User: This nanobody covers a patch of helices and loops near the N-terminus of a Knr4/Smi1-like domain-containing protein from Chitinophaga.

Target: MAYLDFIKNYLPRLSKARGCTEEEIIQLEQKHQLRLPAAYKEYLRLFGKNTGGLLEGFYTTIDEVEQNAATIEFDMVNTEHSHQFKIAPGMFFFGQWQGTVLYFICDGNENPPVYMVESLDDIVQYTNTFTDFVRAEGL

Starting binder: QVQLVESGGGLVQAGGSLRLSCAASGFTFDGLIVYWYRQAPGKEREWVAAILLLLGLTEYADSVKGRFTISRDNAKNTVYLQMNSLKPEDTAVYYCYVDDDGDYWGQGTQVTVSA

Backbone model:
Amino acid sequence: MAYLDFIKNYLPRLSKARGCTEEEIIQLEQKHQLRLPAAYKEYLRLFGKNTGGLLEGFYTTIDEVEQNAATIEFDMVNTEHSHQFKIAPGMFFFGQWQGTVLYFICDGNENPPVYMVESLDDIVQYTNTFTDFVRAEGL
Amino acid sequence: QVQLVESGGGLVQAGGSLRLSCAASGFTFDGLIVYWYRQAPGKEREWVAAILLLLGLTEYADSVKGRFTISRDNAKNTVYLQMNSLKPEDTAVYYCYVDDDGDYWGQGTQVTVSA
Repeated sequence: MAYLDFIKNYLPRLSKARGCTEEEIIQLEQKHQLRLPAAYKEYLRLFGKNTGGLLEGFYTTIDEVEQNAATIEFDMVNTEHSHQFKIAPGMFFFGQWQGTVLYFICDGNENPPVYMVESLDDIVQYTNTFTDFVRAEGL
Repeated sequence: QVQLVESGGGLVQAGGSLRLSCAASGFTFDGLIVYWYRQAPGKEREWVAAILLLLGLTEYADSVKGRFTISRDNAKNTVYLQMNSLKPEDTAVYYCYVDDDGDYWGQGTQVTVSA
């Protein structure tokens, strides 16, 4: 079942969209030692190399996700609040906003809730599913 | 080299049908959005239909909704445009198009709808 059927409404505007290969997704899973949710893998297959404008400002291409991961690790080491927020196994940070809001999903659910952390403070559930996040923040 | 080749155009009476094909060579359609555009003489090229190949999602310009159907055969690297209830205003050269790290257009196929 497709998780992102609503994007049909945007097809005329998404001509530059380009996805990841299955090999790239597998390598991402191996690097982060997790199994990515099916809804998020569908997103990567469609938009992982170029979003075509979808989720502009959330930095969600595969290269941006890896850059964000390095930034998160640096910030966790260098902030006075790093011990209050801890990255747990199965968390995957797929996007960010303005360098201060981080968005993540967890493995184990194929269309998981999206959580956010602002300034490494408390975790808040932002949307009920990954699909809801893409729909709400899309274009 | 990447190429798109359209075929299936021709002359048809109003109310008739045609099926256009867009065959790809030099790459597979995997993970792409394939578009049909058309251009009537003296007019700008206009979007007609799109298909997201991975999910089979489709969308159409308002002027063709309910009359045209875009579809795919991934095994043949081919996208189709079924055009029913054709009108004289559908007369145009029809092009398929993809953006795969660059613009790729077919050569076009002429569709002429007589009154």

What lies in that patch?

Advisor: Numbering each chain sequentially, binder I33, Y35, A50 and L52 surround target L11, while binder L54, L55 and L57 cover helical residues including D5, E42 and L46. In CDR3, binder D99 and D101 form salt bridges with target K16 and R18. All structures and outcomes here are computed predictions, unchecked by experiment.

User: Is the mutant with L54Q and L57N in CDR2 a stronger binder?

Advisor: No, it is predicted to be far weaker, with no reliable placement. The leucines lie against target R45 and L46, and D5 and K8, respectively. Polar amides may cover these surfaces poorly, though either edit could be responsible.

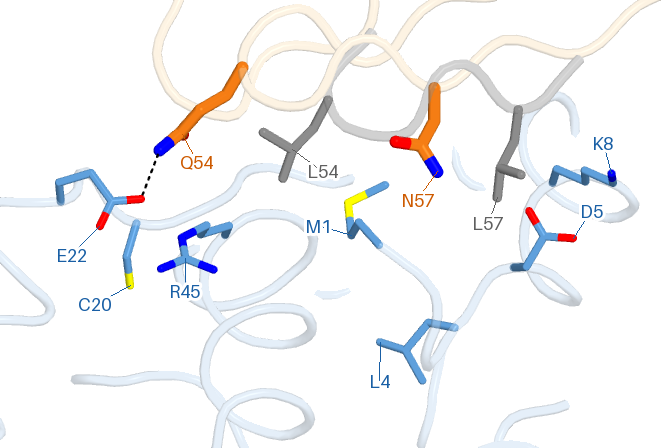
L54Q and L57N near target D5, K8 and R45, with old side chains gray, new ones orange and target residues blue. The close-ups each come from a single predicted structure, whose polar contacts are dashed; the text follows the consensus of the predictions, so the two can differ.

User: Could L52I with D99P give a tighter hold?

Advisor: No, the modelled hold is much looser, and the binding position becomes uncertain. Isoleucine changes the branching where binder L52 meets target I7, L11 and L46, while proline removes the charge that pairs with target K16.

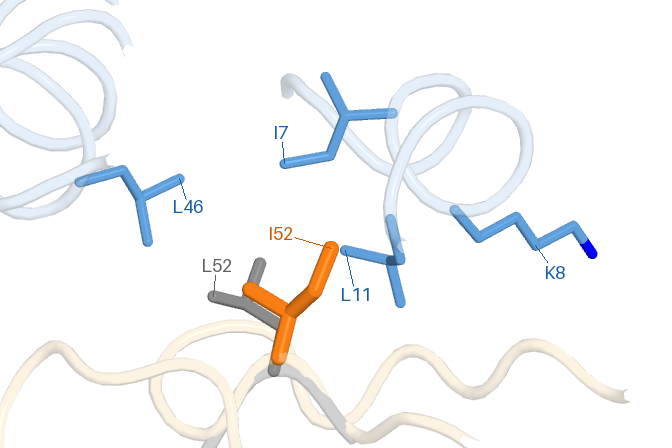
L52I overlaid on the parent pose, beside target I7, L11 and L46.

User: Does L32H in CDR1 impair binding?

Advisor: Yes, predicted binding is impaired, and no dependable pose emerges. Binder L32 has no lasting contact with the target, so the contacts don't explain this.

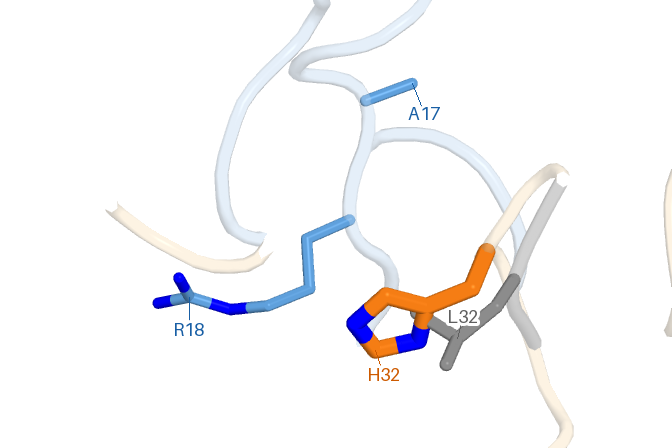
L32H near target A17 and R18.

User: How would I33L with L57W change engagement?

Advisor: It greatly weakens predicted engagement, leaving the pose unresolved. Binder I33 rests on target L11 and L14, and binder L57 on D5 and K8. Both replacements are hydrophobic, so altered shape or tryptophan's bulk may be the problem.

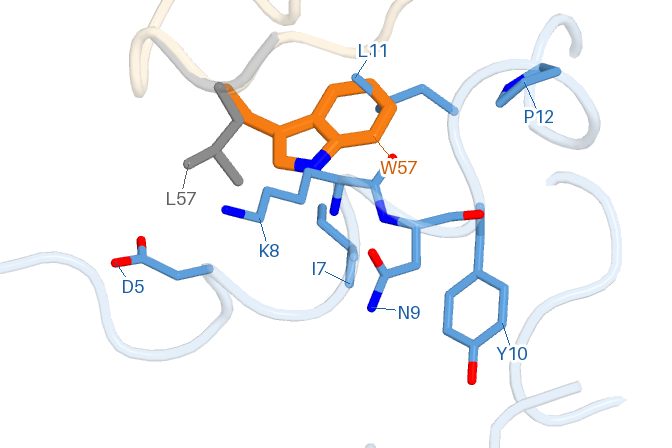
L57W overlaid on the parent pose, near target D5, I7 and K8.

User: What would you expect from G31S, L32H and D101G together?

Advisor: Expect stronger binding, probably. Binder G31 only grazes the target, whereas serine hydrogen-bonds to the backbone of target R45. Binder H32 makes no stable contact, and G101 gives up the salt bridge to target R18. The new hydrogen bond may help, but no edit is isolated. All three enter the parent sequence.

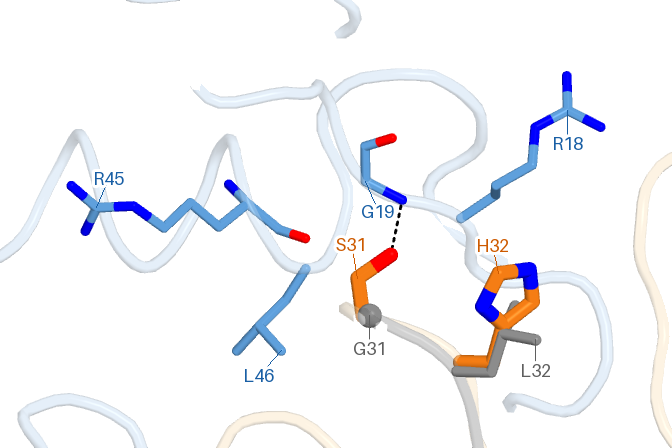
G31S and L32H near target R18, G19 and R45.

User: Is the L55Y mutant a stronger binder?

Advisor: No, it is predicted to be weaker. Leucine touches target A2 and E42; tyrosine reaches M1, E42 and L46. However, binder S31 trades its bond to target R45 for one to G19, and binder L54 and L57 lose target L46 and D5. The ring may unsettle its neighbours in this setting.

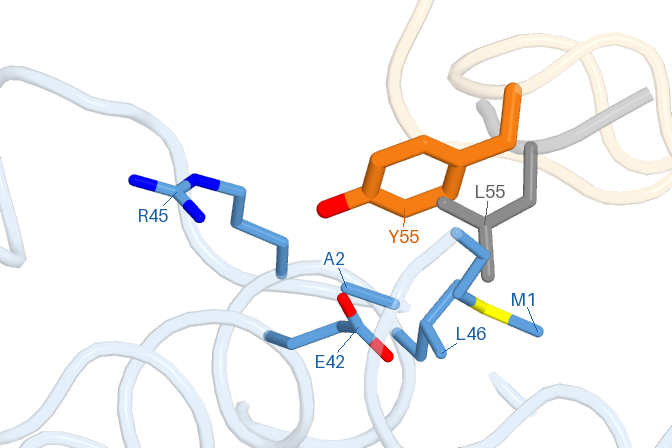
L55Y among target M1, A2, E42 and L46.

User: Could S31G with L54V tighten the hold?

Advisor: No, the predicted hold is far looser, without a clear pose. Glycine removes the binder's serine hydroxyl, and valine may be too short to reach target R45 and L46 as leucine does.

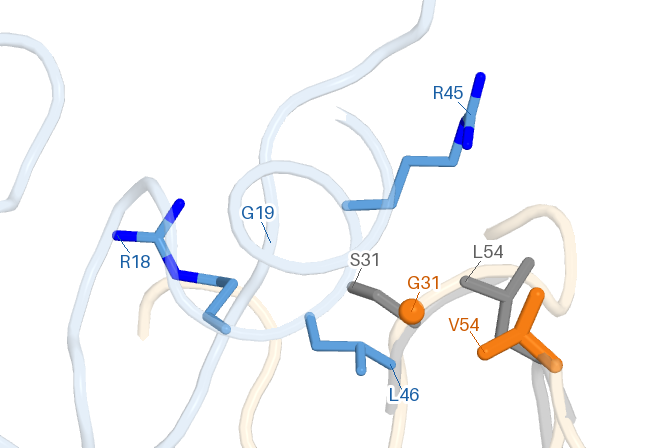
S31G and L54V near target G19, R45 and L46.

User: Does L52N in CDR2 impair binding?

Advisor: Yes, severely in the prediction, which finds no convincing placement. Asparagine puts a short polar group where leucine meets target I7, L11 and L46, probably covering that hydrophobic cluster badly.

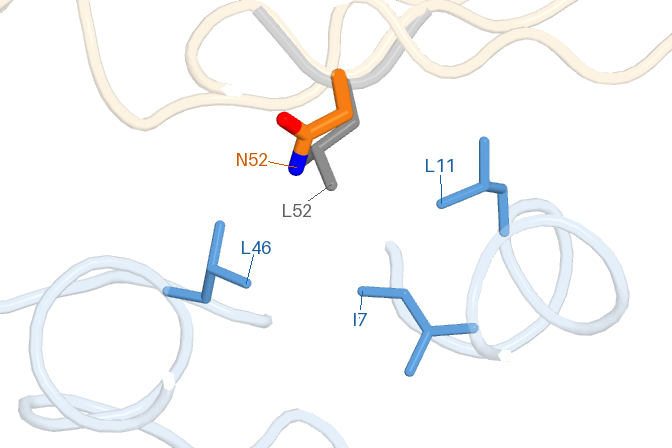
L52N overlaid on the parent pose, beside target I7, L11 and L46.

User: How would L52Q change engagement?

Advisor: It greatly strengthens predicted engagement. Glutamine keeps target L11 and L46 but releases I7. Binder H32, Y35 and L55 gain target R18, P12 and L46, respectively, while binder S31 loses its bond to R45 and L57 leaves K8. One more methylene than asparagine may preserve packing while letting the amide escape burial, though that hardly explains so large a gain over leucine. Q52 joins the parent sequence.

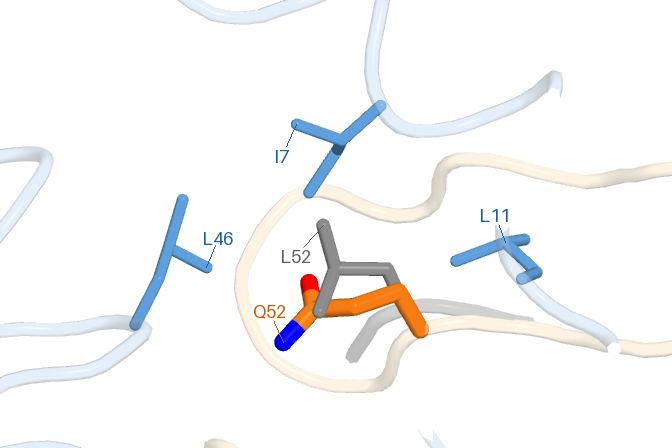
L52Q beside target I7, L11 and L46.

User: What would you expect from L57P?

Advisor: Expect roughly unchanged binding. Leucine now touches target D5 and I7, while proline touches M1. Binder L55 gains target M1 and R45 as other CDR2 contacts lapse, so the changes may cancel. The parent sequence keeps leucine.

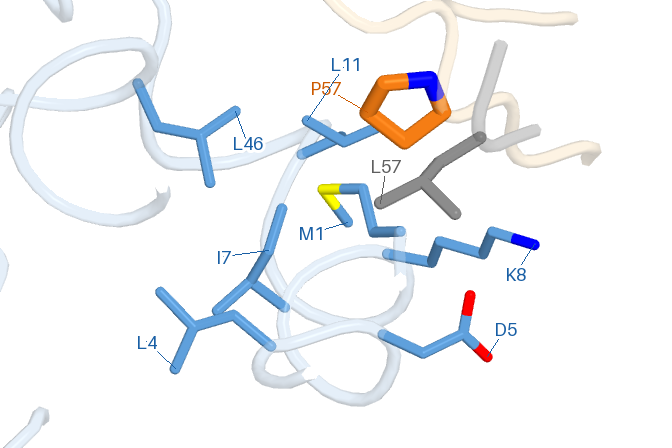
L57P near target M1, D5 and I7.

User: Is the mutant with L55D and L57V a stronger binder?

Advisor: No, it is computed to be much weaker, with no trustworthy pose. Aspartate replaces a leucine lying against target E42 and L46, plausibly repelling the glutamate. Valine also shortens the side chain facing target D5 and I7.

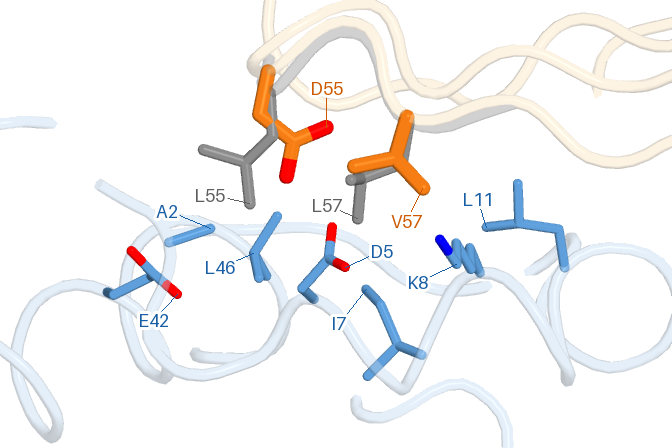
L55D and L57V overlaid on the parent pose, near target D5, I7, E42 and L46.

User: Could S31G, D99Y and D100Y give a tighter hold?

Advisor: No, the predicted hold stays similar. Like serine, binder G31 bonds to the backbone of target G19. The tyrosines forfeit salt bridges to target K16 and R18, although Y99 still lies against K16. Binder D30 picks up R18, perhaps compensating. These edits are not kept.

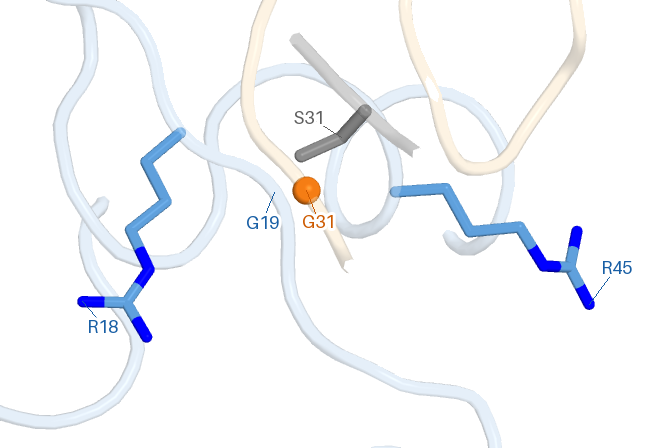
S31G near target R18, G19 and R45.

User: Does L57N alone impair binding?

Advisor: Yes, modelled binding is badly impaired. Leucine's packing against target D5 and I7 gives way to a hydrogen bond with D5 and contact with K8. Since proline is tolerated, nonpolar character seems to matter more here than that bond.

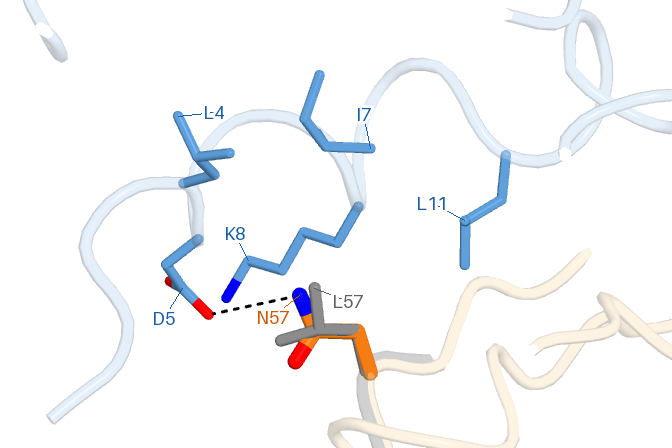
L57N beside target D5, I7 and K8.

User: How would S31T with Y35W in CDR1 change engagement?

Advisor: It sharply weakens predicted engagement. Threonine retains a bond to target G19. Tryptophan still covers target L11, P12 and S15 but loses tyrosine's hydrogen bonds to the L11 and S15 backbone, and binder A50 and Q52 slip off L11. The missing hydroxyl is a plausible cause, though the edits aren't separated.

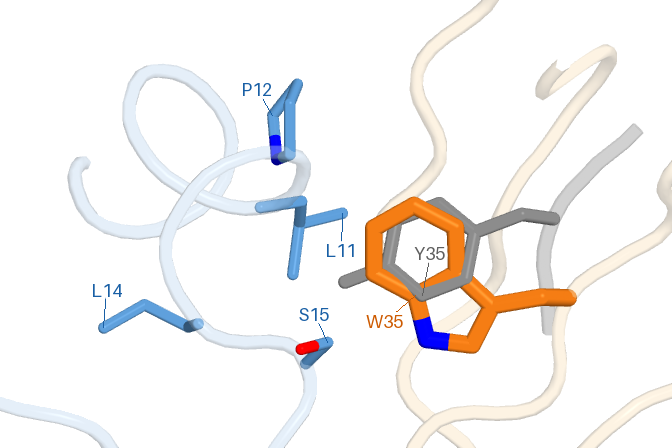
Y35W against target L11, P12 and S15.

User: What would you expect from L55Y with D100M?

Advisor: Expect stronger binding, probably. Tyrosine keeps leucine's contacts with target E42 and L46 and adds M1 and R45, while binder L57 gains M1 and K8. Methionine drops the salt bridge to target R18 and makes no lasting contact. L55Y alone fares worse in the earlier parent, so binder Q52 or M100 may change how the ring is accommodated. Both edits enter the parent sequence.

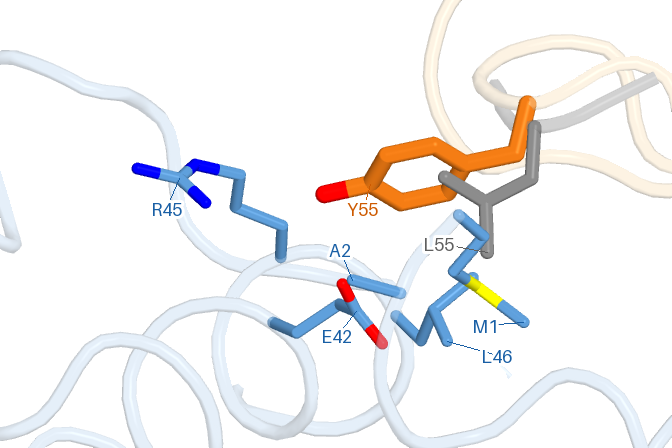
L55Y among target M1, E42, R45 and L46.

User: Is the mutant with M100D and D103E in CDR3 a stronger binder?

Advisor: No, it is predicted to bind about as well. Binder D100 restores the salt bridge to target R18, and position 103 has no stable contact either way. That bridge seems to add little, and the parent sequence stands.

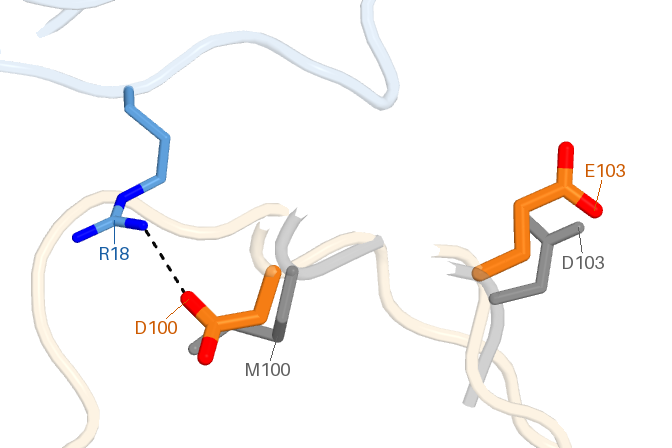
M100D and D103E with target R18.

User: Which design is best overall, and what does this target want?

Advisor: The best carries G31S, L32H, L52Q, L55Y, D100M and D101G, and is predicted to bind far better than the start.

Final binder: QVQLVESGGGLVQAGGSLRLSCAASGFTFDSHIVYWYRQAPGKEREWVAAIQLLYGLTEYADSVKGRFTISRDNAKNTVYLQMNSLKPEDTAVYYCYVDMGGDYWGQGTQVTVSA

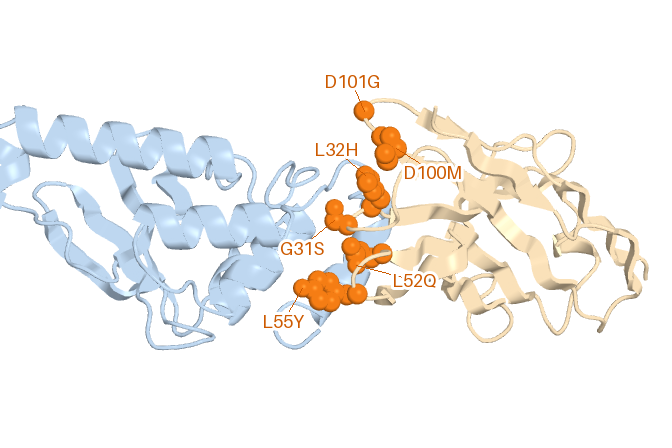
The final complex, with the target pale blue, the binder pale orange and side chains differing from the start as orange spheres.

The predictions favor enclosing target L11 and P12 with binder I33, Y35, W47 and A50, with tyrosine at 35 hydrogen-bonding to the target backbone. In CDR2, they favor glutamine at 52 against target L11 and L46, leucines at 54 and 57, and tyrosine at 55 when accompanied by the other retained edits. A small residue at binder 31 suits the backbone of target G19, while CDR3 salt bridges appear negotiable.

They argue against asparagine at binder 52 or 57. Less certainly, because these appear only in combinations, they disfavor aspartate at 55, glutamine or valine at 54, and tryptophan at 35 or 57.